# Reading a Lysine-Rich Interface: A Minibinder on a YdhG-like Domain

## The Surface and the Starting Design

The surface covered by the binder is a patchwork: short stretches of helix and strand joined by exposed loops, dotted with lysines and broken by a few greasy side chains. It belongs to a YdhG-like domain-containing protein from Alphaproteobacteria, and the sequence used here may be one domain of that protein. Every structure and every effect on binding described below comes from computation; nothing was measured in a laboratory.

Target sequence: MSDKTEYGNLADILAGKSDEHQQICNQLKTMILGIASDAQETVWVKQKIASYGVGPKKLTEHYVYIAPFKNHINLGFYRGALLDDSTGLLEGAGKQMRHMKLRHIDELDNAVIADLIVQAIKERTQALAIK

The binder is a 94-residue minibinder that meets this surface mainly through its helices 1, 4 and 5.

Starting binder sequence: MTEKEFKKFEDEAFDAVKAGDVDKLLAALKEAAGEDADKAYQEFLSKPPENTKDAMKIILNVFYDAFEESNMDEEMKKMVLLEIDFLLTLLDSN

Three regions of the target matter most for what follows. The first runs from K46 to I49 and faces binder helices 1 and 5. The second is the stretch K58, L59 and T60, which offers both a charge and a nonpolar side chain. The third is the loop from A93 to M97, where helices 4 and 5 of the binder converge. Beyond these, the far end of helix 5 and the binder's short tail approach F69, N74, H99 and K101 of the target.

Each mutant below is compared with the incumbent, the best design so far, and replaces it only if it is predicted to be better.

## Helix 5 and the Tail

The first mutant is D85H, a swap in the middle of binder helix 5. It is predicted to impair binding severely, and the starting design remains the incumbent. In that design, the D85 side chain hydrogen-bonds to the target backbone at K95, Q96 and M97 and packs against G94 and M97. With histidine, the model settles on no trustworthy placement. A likely reason is that histidine is bulkier and lacks the negative charge of aspartate.

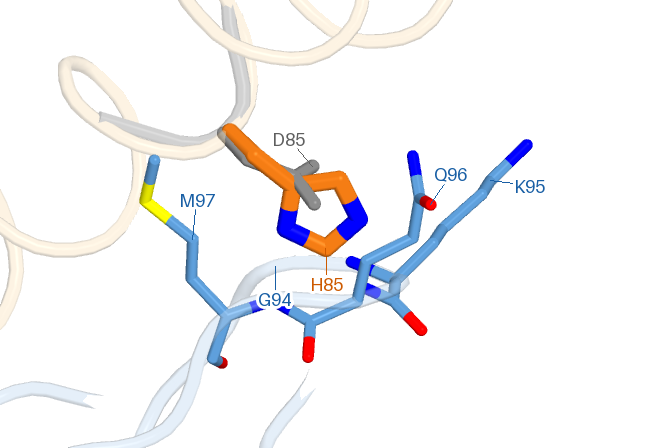
Close-up of D85H, with the old side chain in gray, the new one in orange and target residues G94, K95, Q96 and M97 in blue; the variant is laid onto the earlier design's pose. Dashes in these pictures mark polar contacts in a single prediction; the description keeps to bonds found in a majority of the models.

Next comes N94D, at the very end of the binder's tail. This mutant is predicted to improve binding, so D94 is carried forward. Asparagine makes only a glancing contact with F69 of the target; aspartate makes similarly light contacts with F69, K70, N71 and H72. Elsewhere, binder M79 now packs on T60, while S93 gives up its hydrogen bond to N74. The contacts are too faint to settle the cause, though a negative charge near K70 may help.

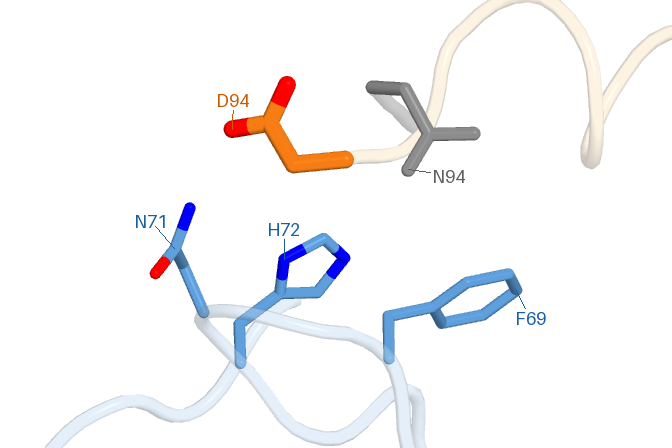
Close-up of N94D beside target residues F69, N71 and H72.

L82N returns to helix 5, one turn before D85. The swap is predicted to destabilize the complex, and the incumbent stands. L82 packs on target residues L59, R79, Q96 and M97. Asparagine keeps only L59, packing on it and hydrogen-bonding to its backbone. D85 gains packing on K95, and the D92 side chain gains a hydrogen bond to the backbone of A93, but M79 loses T60. Probably the small polar side chain cannot make up for the broad nonpolar contact of leucine.

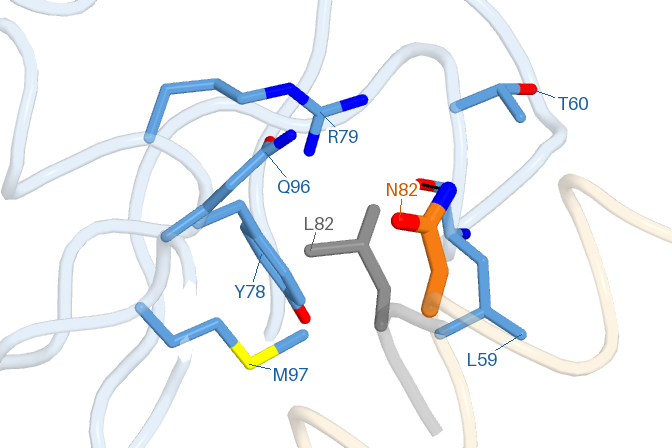
Close-up of L82N, with target residues L59, T60, Y78, R79, Q96 and M97.

## Helices 1 and 4 along the Charged Edge

On helix 1, the mutant D15L is predicted to impair binding by a wide margin, and it is set aside. The incumbent's D15 forms a salt bridge with K46 of the target. Leucine has no charge with which to answer that lysine, which probably explains much of the loss; the model offers no reliable position for the new side chain.

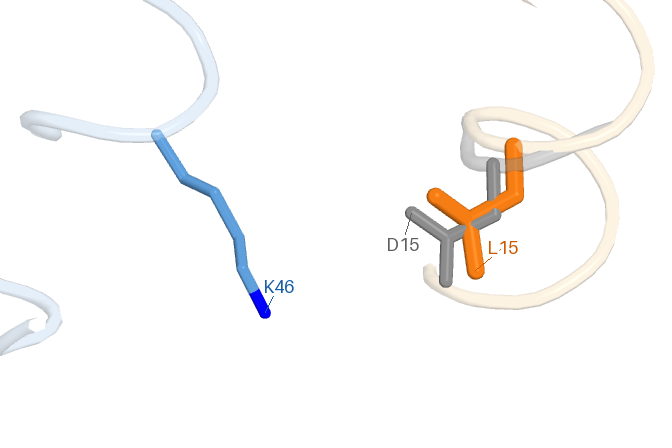
Close-up of D15L facing target residue K46.

Y64K moves to helix 4, where tyrosine sits against the 93–97 loop. It is predicted to destabilize the complex greatly, so Y64 stays. Tyrosine packs on the target's K95 and hydrogen-bonds to Q96, whereas the lysine cannot be placed with confidence. The swap removes an aromatic ring and sets a positive charge close to K95, which is itself positive, so repulsion is a reasonable suspicion.

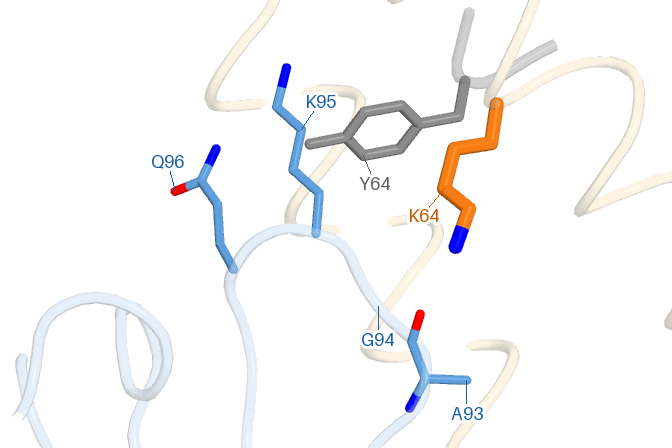
Close-up of Y64K, with target residues A93, G94, K95 and Q96.

A neighbor on the same helix is altered in E68Q. This mutant is predicted to impair binding, though less drastically than Y64K, and the incumbent is kept. E68 forms a salt bridge with K95 of the target; glutamine, nearly the same size but uncharged, finds no lasting partner there. M79 also loses its packing on T60. The missing charge is the simplest explanation.

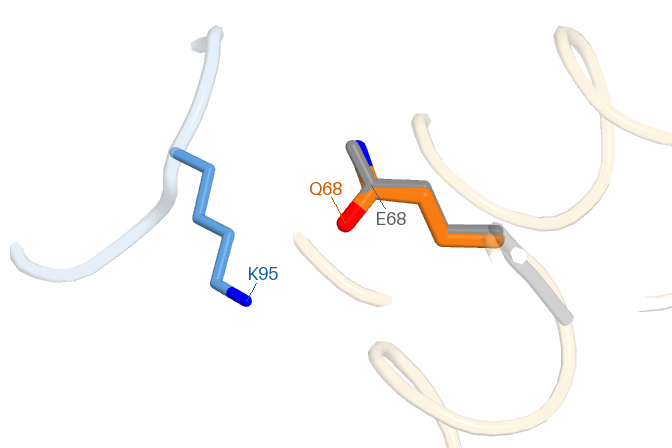
Close-up of E68Q beside target residue K95.

D15M tests a more flexible nonpolar side chain on helix 1. It, too, is predicted to impair binding heavily, and D15 is retained. The salt bridge to K46 has no counterpart in the mutant, whose methionine has no dependable modelled position. Like leucine, methionine carries no charge, and the same inference covers both.

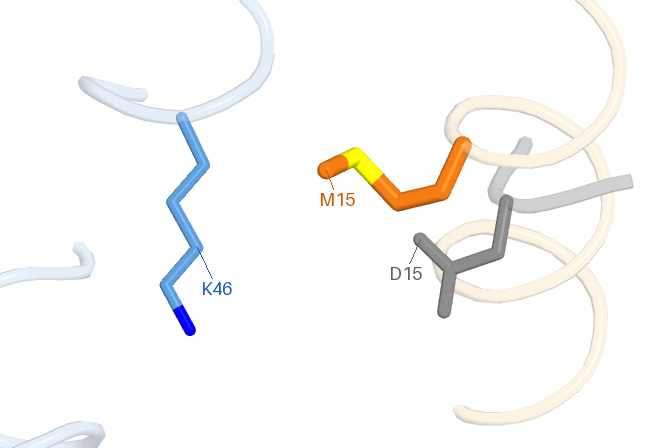
Close-up of D15M facing target residue K46.

In Y64F the swap removes a single hydroxyl group. Even so, the mutant is predicted to destabilize the complex severely, and it is not adopted. Phenylalanine still packs on the target's K95, but the hydrogen bond to Q96 is gone. S93 regains its hydrogen bond to N74, and M79 lets go of T60. Since the ring contact survives, the hydroxyl group appears to matter in its own right, although the shift at M79 may contribute.

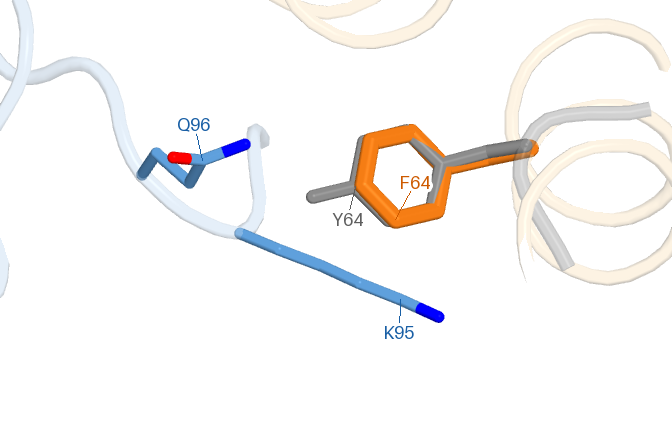
Close-up of Y64F, with target residues K95 and Q96.

F6V, near the start of helix 1, trims an aromatic side chain to a small branched one. The mutant is predicted to be much the weaker binder, so F6 remains. Phenylalanine packs on L59 of the target, and valine makes no steady contact with it, probably because it is too small. M79 loses T60 as well, and a new hydrogen bond from the D92 side chain to the backbone of A93 does not offset the damage.

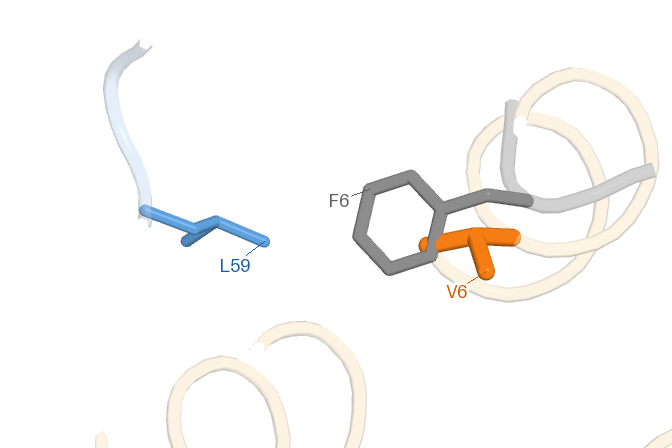
Close-up of F6V beside target residue L59.

D15W puts the largest natural side chain on helix 1 opposite K46. Binding is predicted to suffer badly, and the incumbent is unchanged. Tryptophan brings an aromatic ring but no negative charge, and the model cannot position it reliably. Bulk may add to the trouble, yet the lost charge already accounts for the result in the same way as for leucine and methionine.

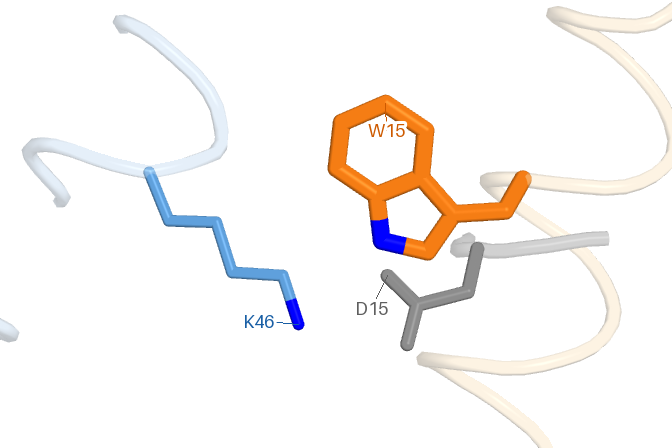
Close-up of D15W facing target residue K46.

D15I tries a branched nonpolar side chain at the same place. This swap is also predicted to destabilize the complex strongly, and D15 is kept. Isoleucine again leaves K46 without its salt bridge and has no confident placement. Leucine, methionine, tryptophan and isoleucine differ in shape and size, but all lack the acid, which makes charge the most economical inference.

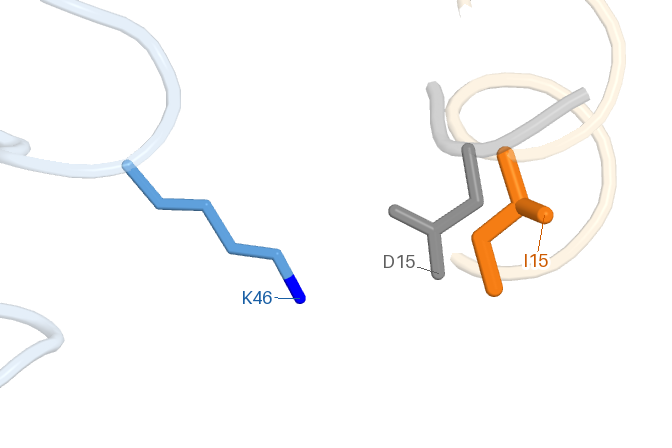
Close-up of D15I facing target residue K46.

## Helix 5 between L59 and the 93–97 Loop

M79E + T89V makes two swaps on helix 5 at once. The pair is predicted to improve binding, and both are carried forward. M79 packs only on T60 in the incumbent. E79 packs on K58, L59 and T60 of the target, and its side chain hydrogen-bonds to the backbone of L59 and T60 and to the T60 side chain. V89 keeps the packing on H99 that T89 had, and L82 gains T60. The richer contacts at E79 suggest that a polar, acidic side chain fits there, but the two swaps were not separated, so neither can claim the gain.

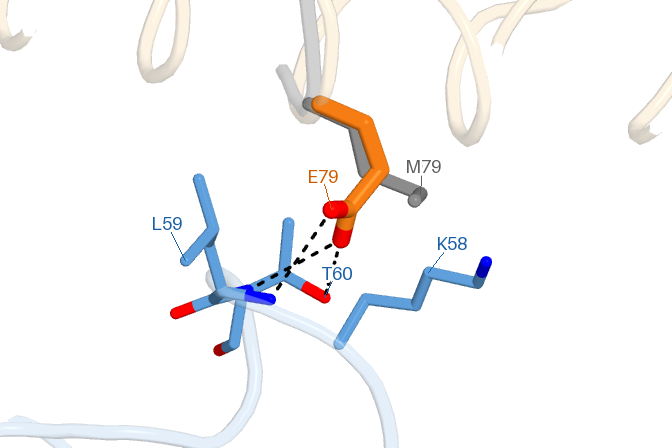
Close-up of M79E, with target residues K58, L59 and T60.

F86Y adds a hydroxyl group to a phenylalanine on helix 5. The mutant is predicted to impair binding severely, so F86 stays. Phenylalanine packs on Q47, I49 and M97 of the target; tyrosine keeps I49 and M97 but drops Q47. E79 loses its packing on K58 and its hydrogen bonds to the backbone of L59 and T60, while E10 gains a salt bridge with K58. Perhaps the added polar group sits poorly in a mostly nonpolar contact.

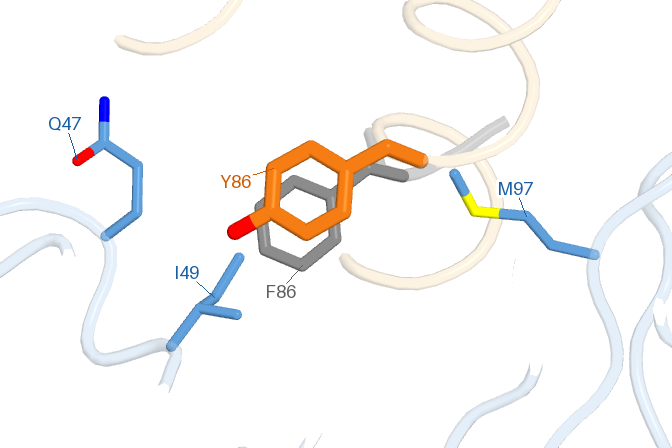
Close-up of F86Y, with target residues Q47, I49 and M97.

L82M + L88A changes two leucines of helix 5 together. The double mutant is predicted to bind far less well, and neither swap is adopted. L82 spans L59, T60, R79, Q96 and M97 of the target, while L88 only grazes G94. Neither replacement has a reliable modelled position. Losing leucine's shape at 82 is a plausible cause, given the wider contact there, but the pair cannot be untangled.

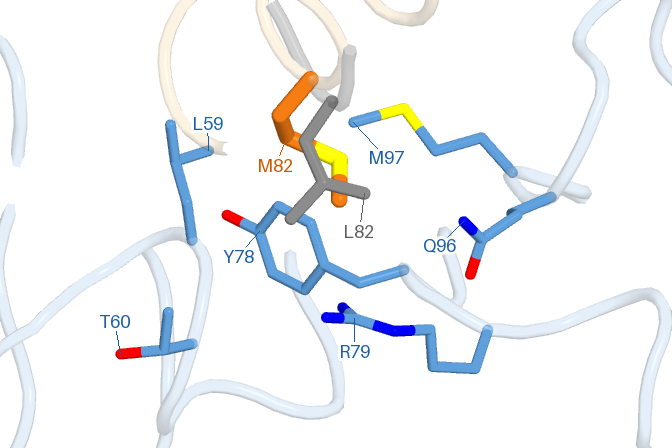
Close-up of L82M, with target residues L59, T60, Y78, R79, Q96 and M97.

## Around the Rim: Helices 1, 4 and 5

F14Y, on helix 1, is predicted to leave binding essentially unchanged, so the incumbent keeps its phenylalanine. Both side chains pack on K46 and Q47 of the target. Tyrosine adds a hydrogen bond to the backbone of K46, but F86 loses its packing on Q47. The gain and the loss may simply cancel.

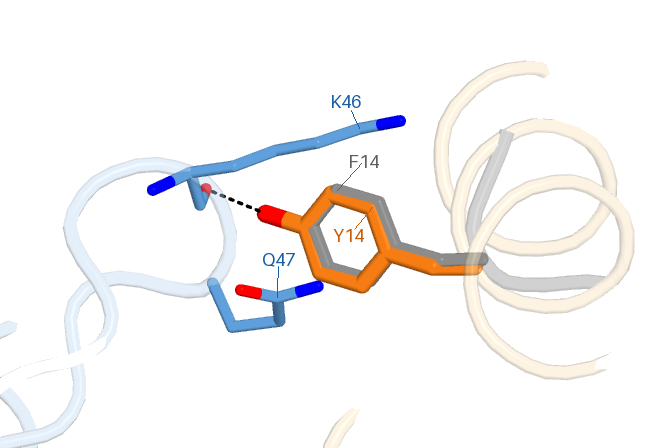
Close-up of F14Y, with target residues K46 and Q47.

Y64E + D85T alters both binder helices that meet the 93–97 loop. Together the swaps are predicted to destabilize the complex severely, and both are dropped. At stake are Y64's packing on K95 and hydrogen bond to Q96, along with D85's hydrogen bonds to the backbone of K95, Q96 and M97. Neither new side chain is placed with confidence. One swap removes an aromatic ring and the other an acid, and their shares of the loss cannot be told apart.

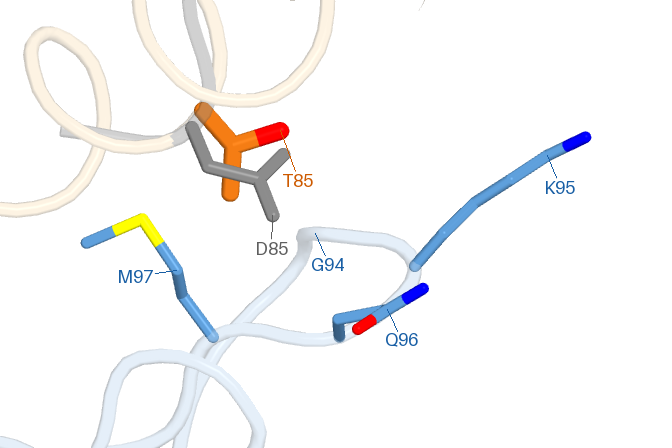
Close-up of D85T, with target residues G94, K95, Q96 and M97.

D92K reverses a charge near the end of helix 5. This mutant is predicted to impair binding drastically, and D92 remains. The incumbent's contact here is a hydrogen bond from the backbone of D92 to K101 of the target, so the loss of a side-chain contact does not explain the result. A new positive charge near K101 could be unfavorable, but with no trustworthy pose for the lysine, that stays a guess.

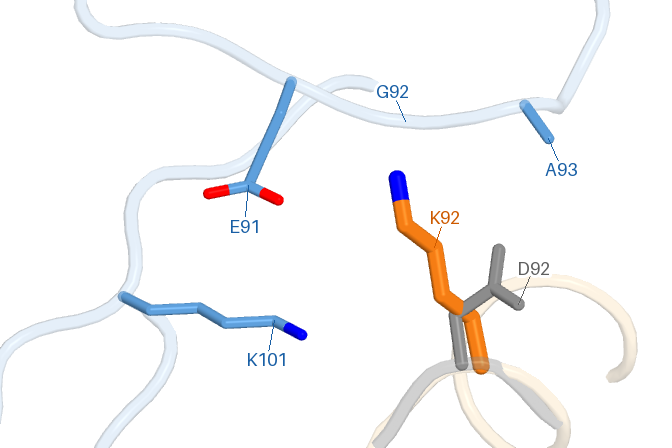
Close-up of D92K, with target residues E91, G92, A93 and K101; the variant is laid onto the earlier design's pose.

L88H exchanges a leucine on helix 5 for an aromatic, more polar side chain. It is predicted to improve binding, and H88 joins the incumbent. Where L88 merely brushes G94 of the target, H88 packs on both A93 and G94. L82 also gains packing on Y78, and V89 gains F69. The flat ring may suit this small-residue part of the loop better than leucine does.

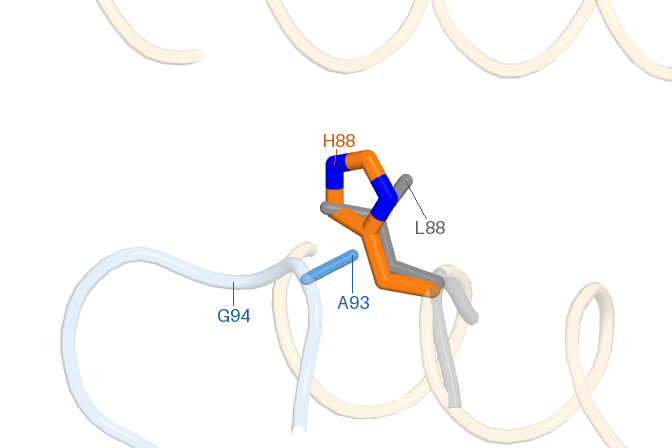
Close-up of L88H beside target residues A93 and G94.

D85L replaces the acid on helix 5 with a nonpolar side chain of moderate size. Binding is again predicted to be severely impaired, and D85 is kept. Leucine can make none of the side-chain hydrogen bonds that link D85 to the backbone of K95, Q96 and M97, and its modelled position is not reliable. The loss of a polar, charged group is the likely cause, in keeping with D85H.

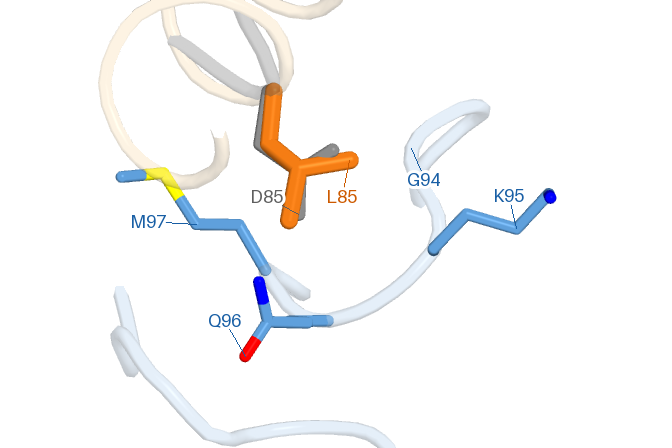
Close-up of D85L, with target residues G94, K95, Q96 and M97; the variant is laid onto the earlier design's pose.

The overall best design is therefore the one that carries N94D, M79E, T89V and L88H. It is predicted to bind far better than the starting design.

Final binder sequence: MTEKEFKKFEDEAFDAVKAGDVDKLLAALKEAAGEDADKAYQEFLSKPPENTKDAMKIILNVFYDAFEESNMDEEMKKEVLLEIDFLHVLLDSD

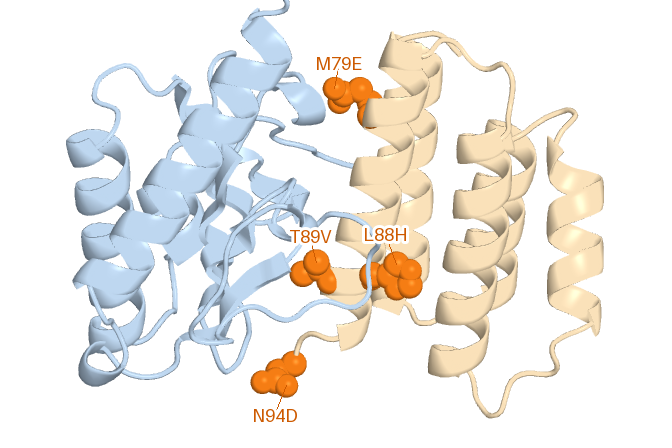
The whole final complex, with the target in pale blue, the binder in pale orange and the side chains that differ from the start shown as orange spheres.

## What This Target Asks of a Binder

The predictions favor acids placed against the target's lysines and exposed loop backbone. At D15, opposite K46, four uncharged replacements all fail badly; glutamate was not tried. D85 looks just as demanding: histidine and leucine each do great harm alone, and threonine fails alongside Y64E. E68 also favors its charge, at a smaller cost when it is lost.

Y64 seems to need both its ring and its hydroxyl group, since phenylalanine keeps the packing on K95 and still fares far worse. Position 86 favors phenylalanine over tyrosine, whereas position 14 accepts either. A hydroxyl group must therefore be judged place by place.

L82 favors a broad nonpolar side chain. Asparagine weakens the prediction there, while methionine was tested only with L88A. F6 favors its bulk over valine, though that test came before M79E + T89V, and F6 makes no steady contact in the final model.

The improvements lie on helix 5 and the tail. Histidine at 88 reaches A93 and G94. Aspartate at 94 makes a salt bridge with R103 and a hydrogen bond to H72 in the final model. Glutamate at 79 and valine at 89 are favored as a pair, with their separate shares unknown.

What to avoid follows from the same evidence: nonpolar side chains in place of the acids at 15 and 85, lysine at 64 or 92, and small or polar substitutes where L82 spreads across the surface. These are predicted preferences, and only experiments can show whether any of these designs binds.